Designing a nanobody against UPF0302 protein EV207_102120

The target is UPF0302 protein EV207_102120 from Bacillales, or possibly one domain of it. Its site is a helical surface mixing aromatic and charged side chains.

Target sequence: MEQIISVNEKRDFLKWFLNRFHLKSRECVWLLNYCISDDHLLSLFRFVDNIHGCTRSMVISEKSVSDKAFEYHKRHVTTDDPEKAFHDIRLNQEEPIFVQVNFSSPYRTPEYVGVLEDNPFCHKTVHDRFGEEADKIILKAEEKYLRETLNKEIDKALDEGDKETFEKLTNKLKMLNILD

Starting nanobody: QVQLVESGGGLVQAGGSLRLSCAVSGRTFSDYAMGWFRQAPGKEREFVAGINLFGDKTYVADSAKGRFTISRDNAKNSVYLQMDSLKPEDTALYYCAALIGFSGNLRTGDDPYDYWGQGTQVTVSS

Structure prediction before any mutation:
């Protein structure tokens, strides 16, 4: 059962976001403030942790993250221009806009988690994606340990003059780098 | 609702100066790009100058370039048109107009403005 998120909760999150972070585009800041002031427009926003498969979506990134600063997508048209997005939004107020907001440590932010919804066009839930992030961290840690162990064994083979073992282990490390 | 009230018009000698003001009430002034238009007797209304909602891009029609300057003061909810080196052909009724948001076409006046003032008369005698 999907929980209904109030317009006030959406407004509080966006106000928090704009107060806490800086955006690269002042036009994007203006667009968000415009939507904050309009209950109907803000009711169209559905915050998701990814926009994959959404027919109408918006990506907004704060200045310090590597993600794209702004992108608006509707059907087959994509633009990085907040002015074009604003005009489309103003003229098309019947469909939800799935909004991905990128900033540091989003899953540790109660304001964000409280407004975050599952993407209805994706089979994975926010809960499932928490598990995927944890799995990625575990895999990176396992890879780091494997690389450290291989390097120690390579150093040992070199110290002992074991050419056969040295070549075998260095080839294994090279394969690990390729499969990366 | 949004209201635009122009002031500062009047009679001035050729070569003189006037400063038009447009006070905006109702909705938040910082949401609007602003423009000035004019209509001389027997002529079509024409674009004179425009300023974006951030105040850092301005557009001036060729007939007024170098002579007219548009500016805004968000603290006073006002936009201004400084008119220097006035000519008799500048005689017209001057209208303030507001457009919500921003537009890349403000310079040409192609975008439909959302709100209009009643105008202030500028008469330049020879």
């Amino acid at each position: 059962m999907e929980q209904i998120i109030s317009v006030n909760e959406k407004r509080d999150f966006l106000k928090w976001f704009l107060n806490r972070f800086h955006l690269k585009s002042r036009e994007c800041v203006w667009l968000l403030n415009y939507c904050i002031s309009d209950d109907h427009l803000l009711s169209l926003f559905r915050f998701v942790d990814n926009i994959h498969g959404c027919t109408r979506s918006m990506v907004i990134s704060e200045k310090s993250v590597s993600d794209k600063a702004f992108e608006y997508h509707k059907r087959h048209v994509t633009t990085d221009d907040p002015e074009k997005a604003f005009h489309d939004i103003r003229l098309n107020q019947e469909e939800p806009i799935f909004v991905q907001v990128n900033f540091s440590s989003p899953y540790r932010t109660p304001e964000y988690v409280g407004v975050l919804e599952d993407n209805p066009f994706c089979h994975k839930t926010v809960h499932d994606r928490f598990g995927e992030e944890a799995d990625k961290i575990i895999l990176k840690a396992e890879e780091k340990y494997l690389r450290e162990t291989l390097n120690k064994e390579i150093d040992k083979a070199l110290d002992e003059g074991d050419k056969e073992t040295f070549e075998k282990l260095t080839n294994k490390l090279k394969m690990l780098n390729i499969l990366d | 609702q949004v209201q635009l009230v122009e002031s500062g018009g009047g009679l001035v000698q050729a070569g003189g100066s006037l400063r038009l003001s447009c006070a905006v009430s109702g909705r938040t002034f910082s949401d609007y790009a602003m423009g000035w238009f004019r209509q001389a007797p027997g002529k079509e209304r024409e674009f004179v100058a425009g300023i974006n909602l951030f105040g850092d891009k301005t557009y001036v029609a060729d007939s007024a370039k170098g002579r007219f300057t548009i500016s805004r003061d968000n603290a006073k909810n006002s936009v201004y048109l400084q008119m220097d080196s006035l000519k008799p052909e500048d005689t017209a009724l001057y209208y303030c107009a507001a457009l919500i948001g921003f537009s890349g076409n403000l310079r040409t006046g192609d975008d439909p403005y959302d709100y209009w003032g009643q105008g202030t008369q500028v008469t330049v005698s020879s």

All structures and outcomes here are computed, with binding inferred from modelled complexes rather than measured. Numbering is sequential along each chain, not an antibody scheme. Each variant is compared with the template, the best design so far. Swapped residues belong to the binder, and the partners they touch belong to the target.

1. In CDR1, Asp31 hydrogen-bonds to and rests against target Trp30; in CDR3, Ser103 makes a backbone hydrogen bond with Glu83. Is binding enhanced by the D31G, S103D variant? Prediction: no, diminished. No reliable pose emerges. Glycine cannot supply the side-chain contact, and aspartate may repel Glu83; either could be responsible.

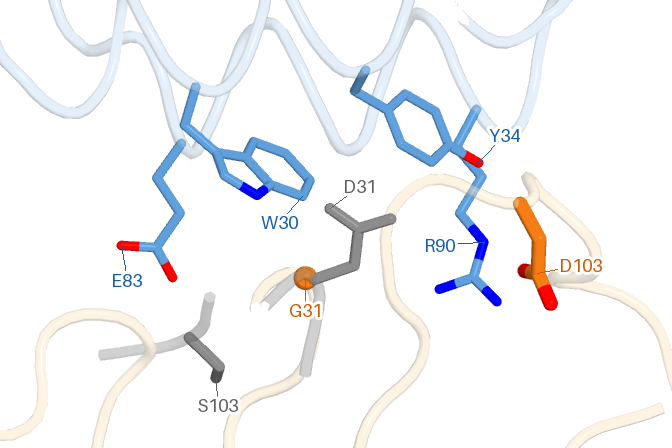
D31G and S103D, overlaid on the earlier pose near Trp30 and Glu83, with old side chains gray, new ones orange and target residues blue. Dashes in these pictures mark polar contacts in a single prediction; only those that persist from model to model count as bonds in the text.

2. Phe54 in CDR2 lies against target Arg26 and Glu27. Phe102 in CDR3 contacts Glu27, Trp30, Pro82 and Glu83, with a backbone hydrogen bond to His87. Could F54G with F102I cost the binder some grip? Prediction: yes, the grip loosens greatly. The placement becomes uncertain. Two rings disappear together, so neither loss can be singled out.

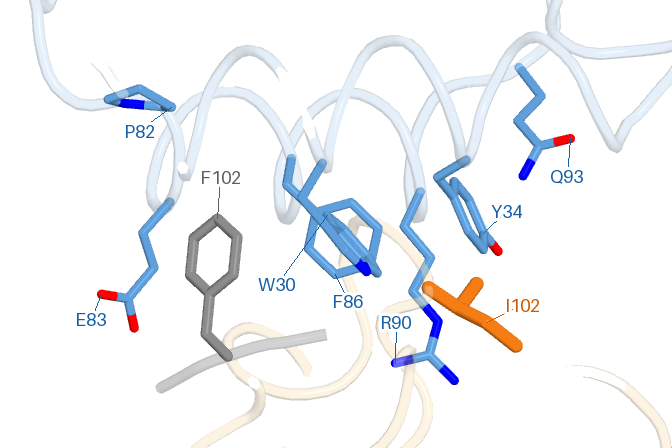
F102I, overlaid on the earlier pose near Trp30, Pro82 and Glu83.

3. Leu53 in CDR2 leans on target Trp30. Would you expect L53Y to loosen the binder's hold? Prediction: yes, it loosens. The model finds no dependable arrangement; perhaps the longer, rigid tyrosine fits poorly where leucine meets the indole ring.

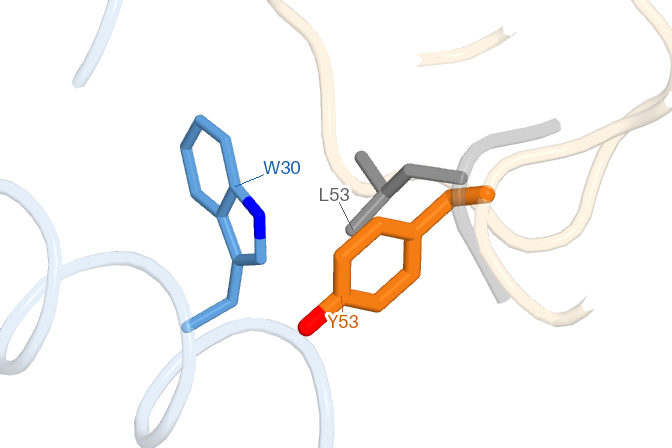
L53Y beside target Trp30.

4. Consider Phe54 alone, against target Arg26 and Glu27. In which direction does F54R move binding? Prediction: steeply downward. No convincing complex forms. Arginine could in principle pair with Glu27, but it gives up the flat hydrophobic ring and brings positive charge toward Arg26.

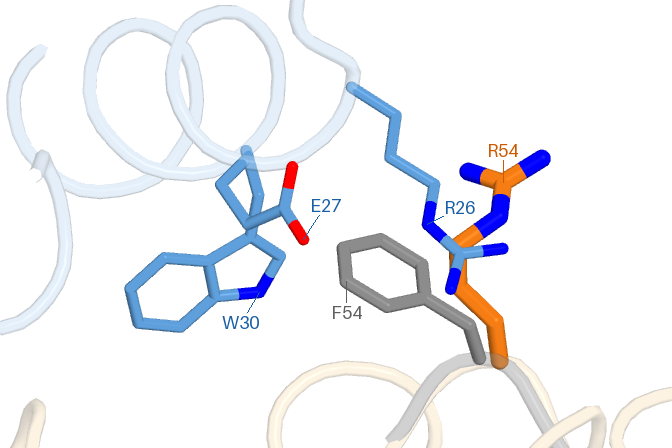
F54R, overlaid on the earlier pose near Arg26, Glu27 and Trp30.

5. Gly101 in CDR3 grazes target Trp30 and Phe86, while Phe102 sits among Glu27, Trp30, Pro82 and Glu83. Would one anticipate weaker binding from G101L with F102K? Prediction: yes, weaker. The pose is unresolved. Leucine may crowd the aromatic rings, or lysine's charge may be awkward to bury.

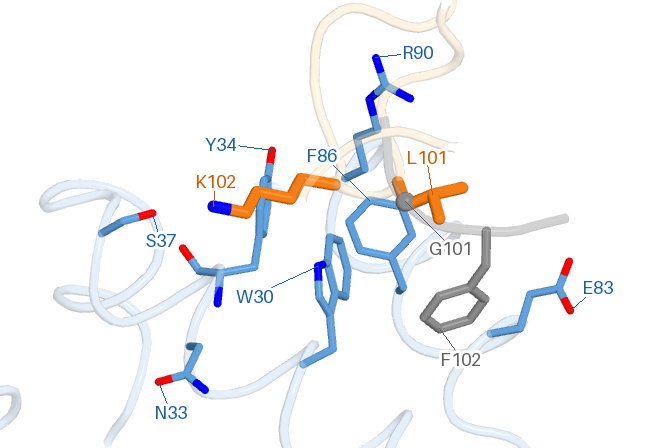
G101L and F102K, overlaid on the earlier pose near Trp30, Glu83 and Phe86.

6. Besides Phe102's contacts around target Trp30, CDR3 supplies a salt bridge from Asp114 to Arg90. How would you rate F102W with D114G? Prediction: most likely very harmful. The binder cannot be placed reliably. Glycine removes the charge partner for Arg90 and tryptophan demands more room, but their effects cannot be separated.

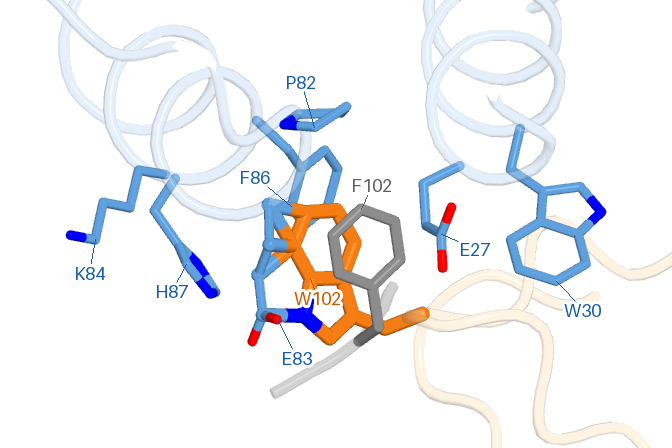
F102W among target Glu27, Trp30, Glu83 and His87.

7. Ile100 in CDR3 touches target Tyr34 and Arg90, and Ser103 has its backbone bond with Glu83. Is binding enhanced by I100L with S103L? Prediction: yes, enhanced. Leu100 keeps both partners and adds Trp30 and Phe86. Leu103 finds no lasting contact, and binder Phe102 leaves Pro82. Leucine's branching plausibly suits the aromatic patch, although neither swap is tested alone. Both enter the template.

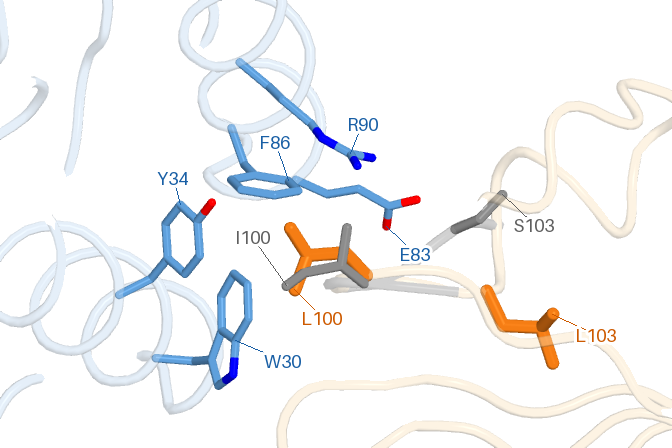
I100L and S103L with target Trp30, Tyr34, Glu83, Phe86 and Arg90.

8. In this template, Phe54 rests on target Arg26. Could F54A cost the binder some grip? Prediction: yes, much of it. No trustworthy pose remains. A methyl group is probably too small to replace a ring lying along arginine's side chain.

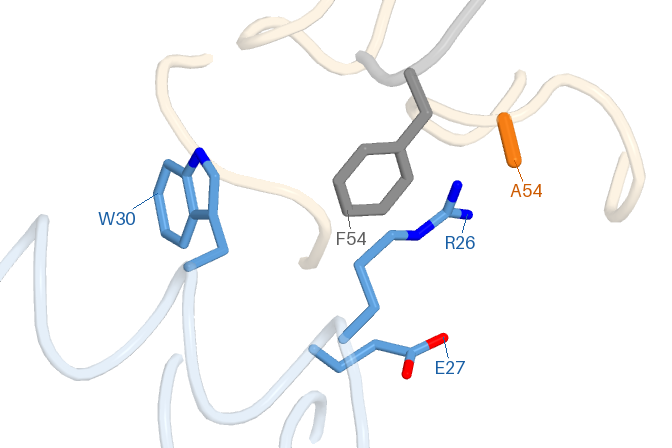
F54A near target Arg26, Glu27 and Trp30.

9. Take the same contact between Phe54 and target Arg26. Would you expect F54E to loosen the hold? Prediction: yes, severely. The docking is again uncertain. Glutamate might pair with Arg26, but Glu27 is close by. With alanine and both charges faring badly, the ring's broad surface seems to be what matters.

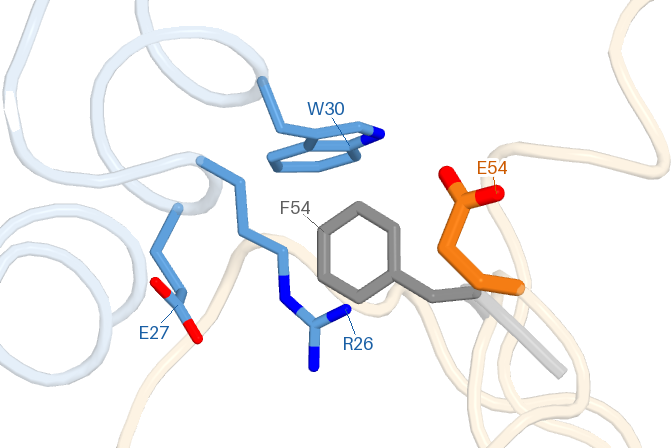
F54E, overlaid on the earlier pose near Arg26, Glu27 and Trp30.

10. Phe102 now contacts target Glu27, Trp30, Glu83 and Phe86. Which way does F102L move binding? Prediction: downward. Leucine keeps all those partners and adds Pro82, so the contacts do not explain the decline. Touching more residues need not mean fitting better.

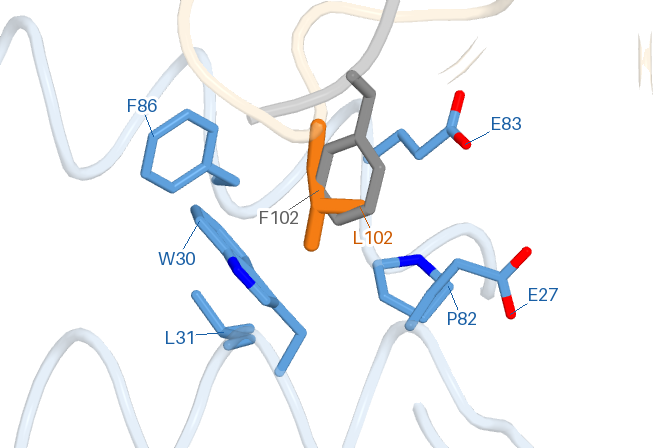
F102L among target Glu27, Trp30, Pro82, Glu83 and Phe86.

11. Binder Arg27, in CDR1, only brushes target Tyr34 and Ser37. Would one anticipate the R27Q variant to bind less well? Prediction: no, better binding is anticipated. Glutamine makes no persistent contact, leaving the gain unexplained by the interface. R27Q joins the template.

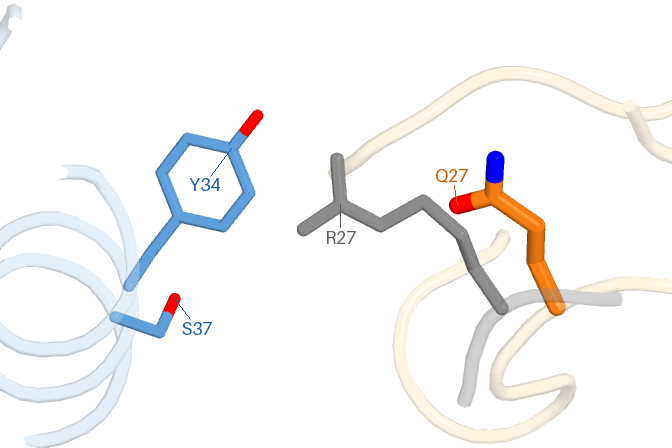
R27Q near target Tyr34 and Ser37.

12. Asp56 in CDR2 forms a salt bridge with target Arg26, and Gly101 skims Trp30 and Phe86. How would you rate D56V with G101I? Prediction: very harmful, most likely. No credible pose is found. Valine cannot make the bridge, and isoleucine may overfill a tight spot; either or both may contribute.

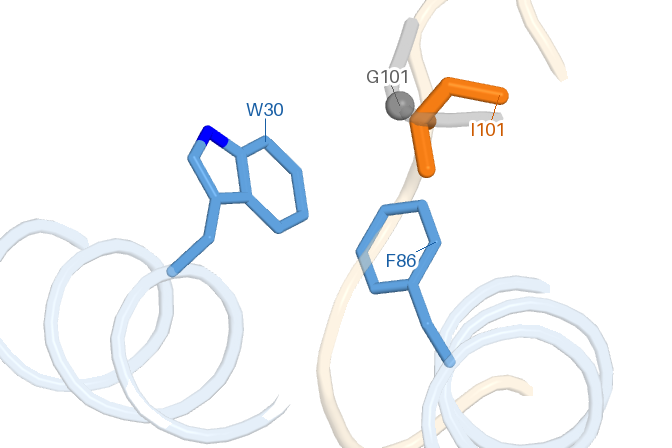
G101I, overlaid on the earlier pose near Trp30 and Phe86.

13. Return to Phe102, nestled against target Glu27, Trp30, Glu83 and Phe86. Is binding enhanced by F102G? Prediction: yes, enhanced. Glycine merely grazes Glu83, but the pose shifts: binder Asp31 gains Tyr34, Phe54 gains Trp30, and Leu103 reaches Glu27. Removing the side chain may let the loop reseat, something leucine at 102 presumably does not allow. The template takes F102G.

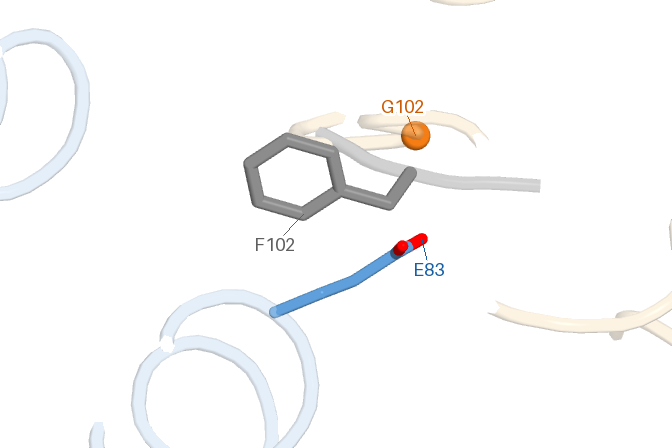
F102G near target Glu83, with the old binder overlaid on the new pose.

14. Asp56 still pairs with target Arg26. Could D56T alone cost the binder some grip? Prediction: yes, the grip loosens sharply. The complex loses its defined pose. Threonine is polar but uncharged, which suggests that the carboxylate's salt bridge is important, and fits the earlier valine result.

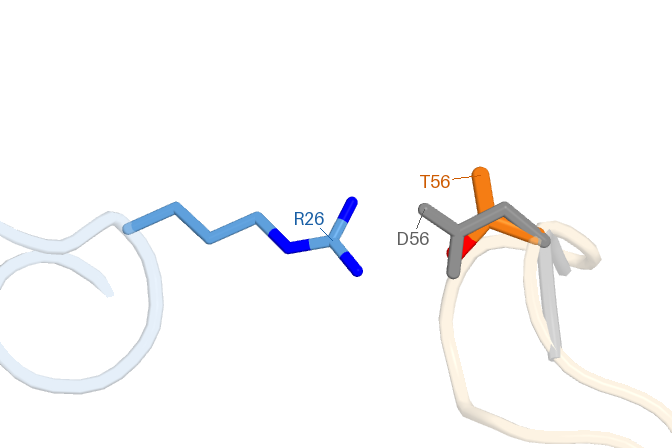
D56T, overlaid on the earlier pose near Arg26.

15. In CDR3, Asn105 makes a backbone hydrogen bond with target Glu83, and Asp111 lies just within reach of Ile178. Would you expect N105G with D111W to loosen the hold? Prediction: no, it tightens it. Gly105 preserves the bond, while Trp111 spreads across Lys84, His87, Ile178 and Leu179. That broad, largely nonpolar contact is a plausible cause, though glycine may contribute too. Both swaps are carried forward.

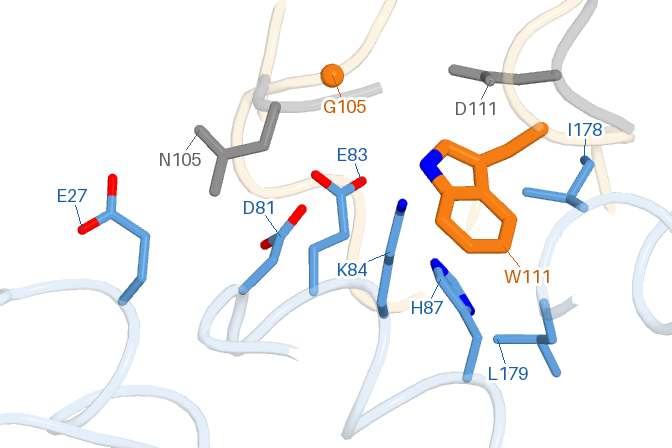
N105G and D111W with target Glu83, Lys84, His87, Ile178 and Leu179.

16. Leu100 sits against target Tyr34, Phe86 and Arg90, and Gly104 makes a backbone hydrogen bond with Glu83. In which direction does L100M with G104N move binding? Prediction: far downward. Methionine keeps the same partners, and asparagine retains the backbone bond while adding a hydrogen bond to Glu27. However, binder Asp31 loses Tyr34, and Trp111 loses Ile178 and Leu179. One or both swaps may displace the loops, costing more than the new bond repays.

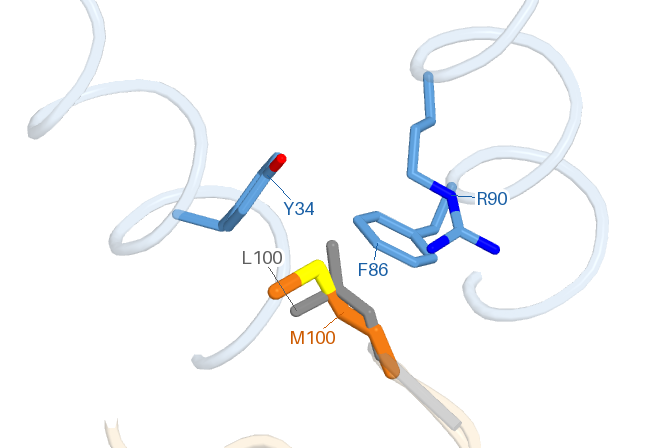
L100M beside target Tyr34, Phe86 and Arg90.

The best design is variant 15, carrying R27Q, I100L, F102G, S103L, N105G and D111W. Its interface is modelled with confidence, and it is predicted to bind far better than the starting nanobody.

Final sequence: QVQLVESGGGLVQAGGSLRLSCAVSGQTFSDYAMGWFRQAPGKEREFVAGINLFGDKTYVADSAKGRFTISRDNAKNSVYLQMDSLKPEDTALYYCAALLGGLGGLRTGDWPYDYWGQGTQVTVSS

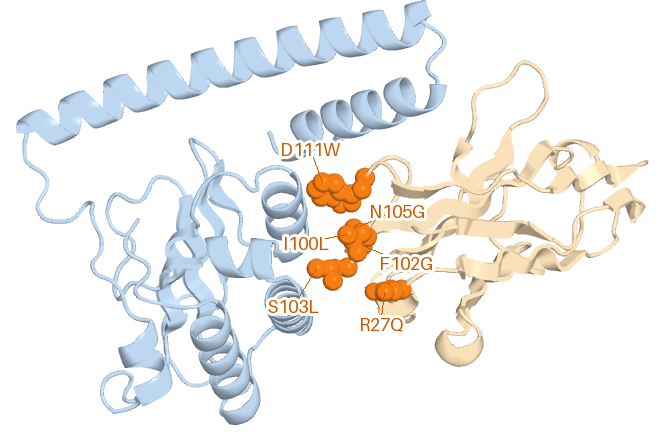
The whole final complex, with the target pale blue, the binder pale orange and changed side chains as orange spheres.

What does this target want? The predictions favor a phenylalanine ring at binder position 54 and a carboxylate at 56, both meeting target Arg26. Binder Asp31 and Leu53 engage Trp30, Leu100 covers Tyr34 and Phe86, and Asp114 pairs with Arg90. They also favor a glycine-rich CDR3, with no side chain at 102, Leu103 against target Glu27, Trp30 and Pro82, and backbone bonds from positions 103 to 105 to Glu83. A large aromatic at 111 reaches Ile178 and Leu179, with binder Pro112 and Tyr113 meeting the target around Asn171. Neutral glutamine is preferred to arginine at binder position 27.

The predictions argue against shrinking or charging position 54, neutralizing 56, and placing tyrosine at 53 or leucine at 102. Bulk at 101 or 104 and loss of Asp31 or Asp114 also look risky, though these appear only in paired swaps.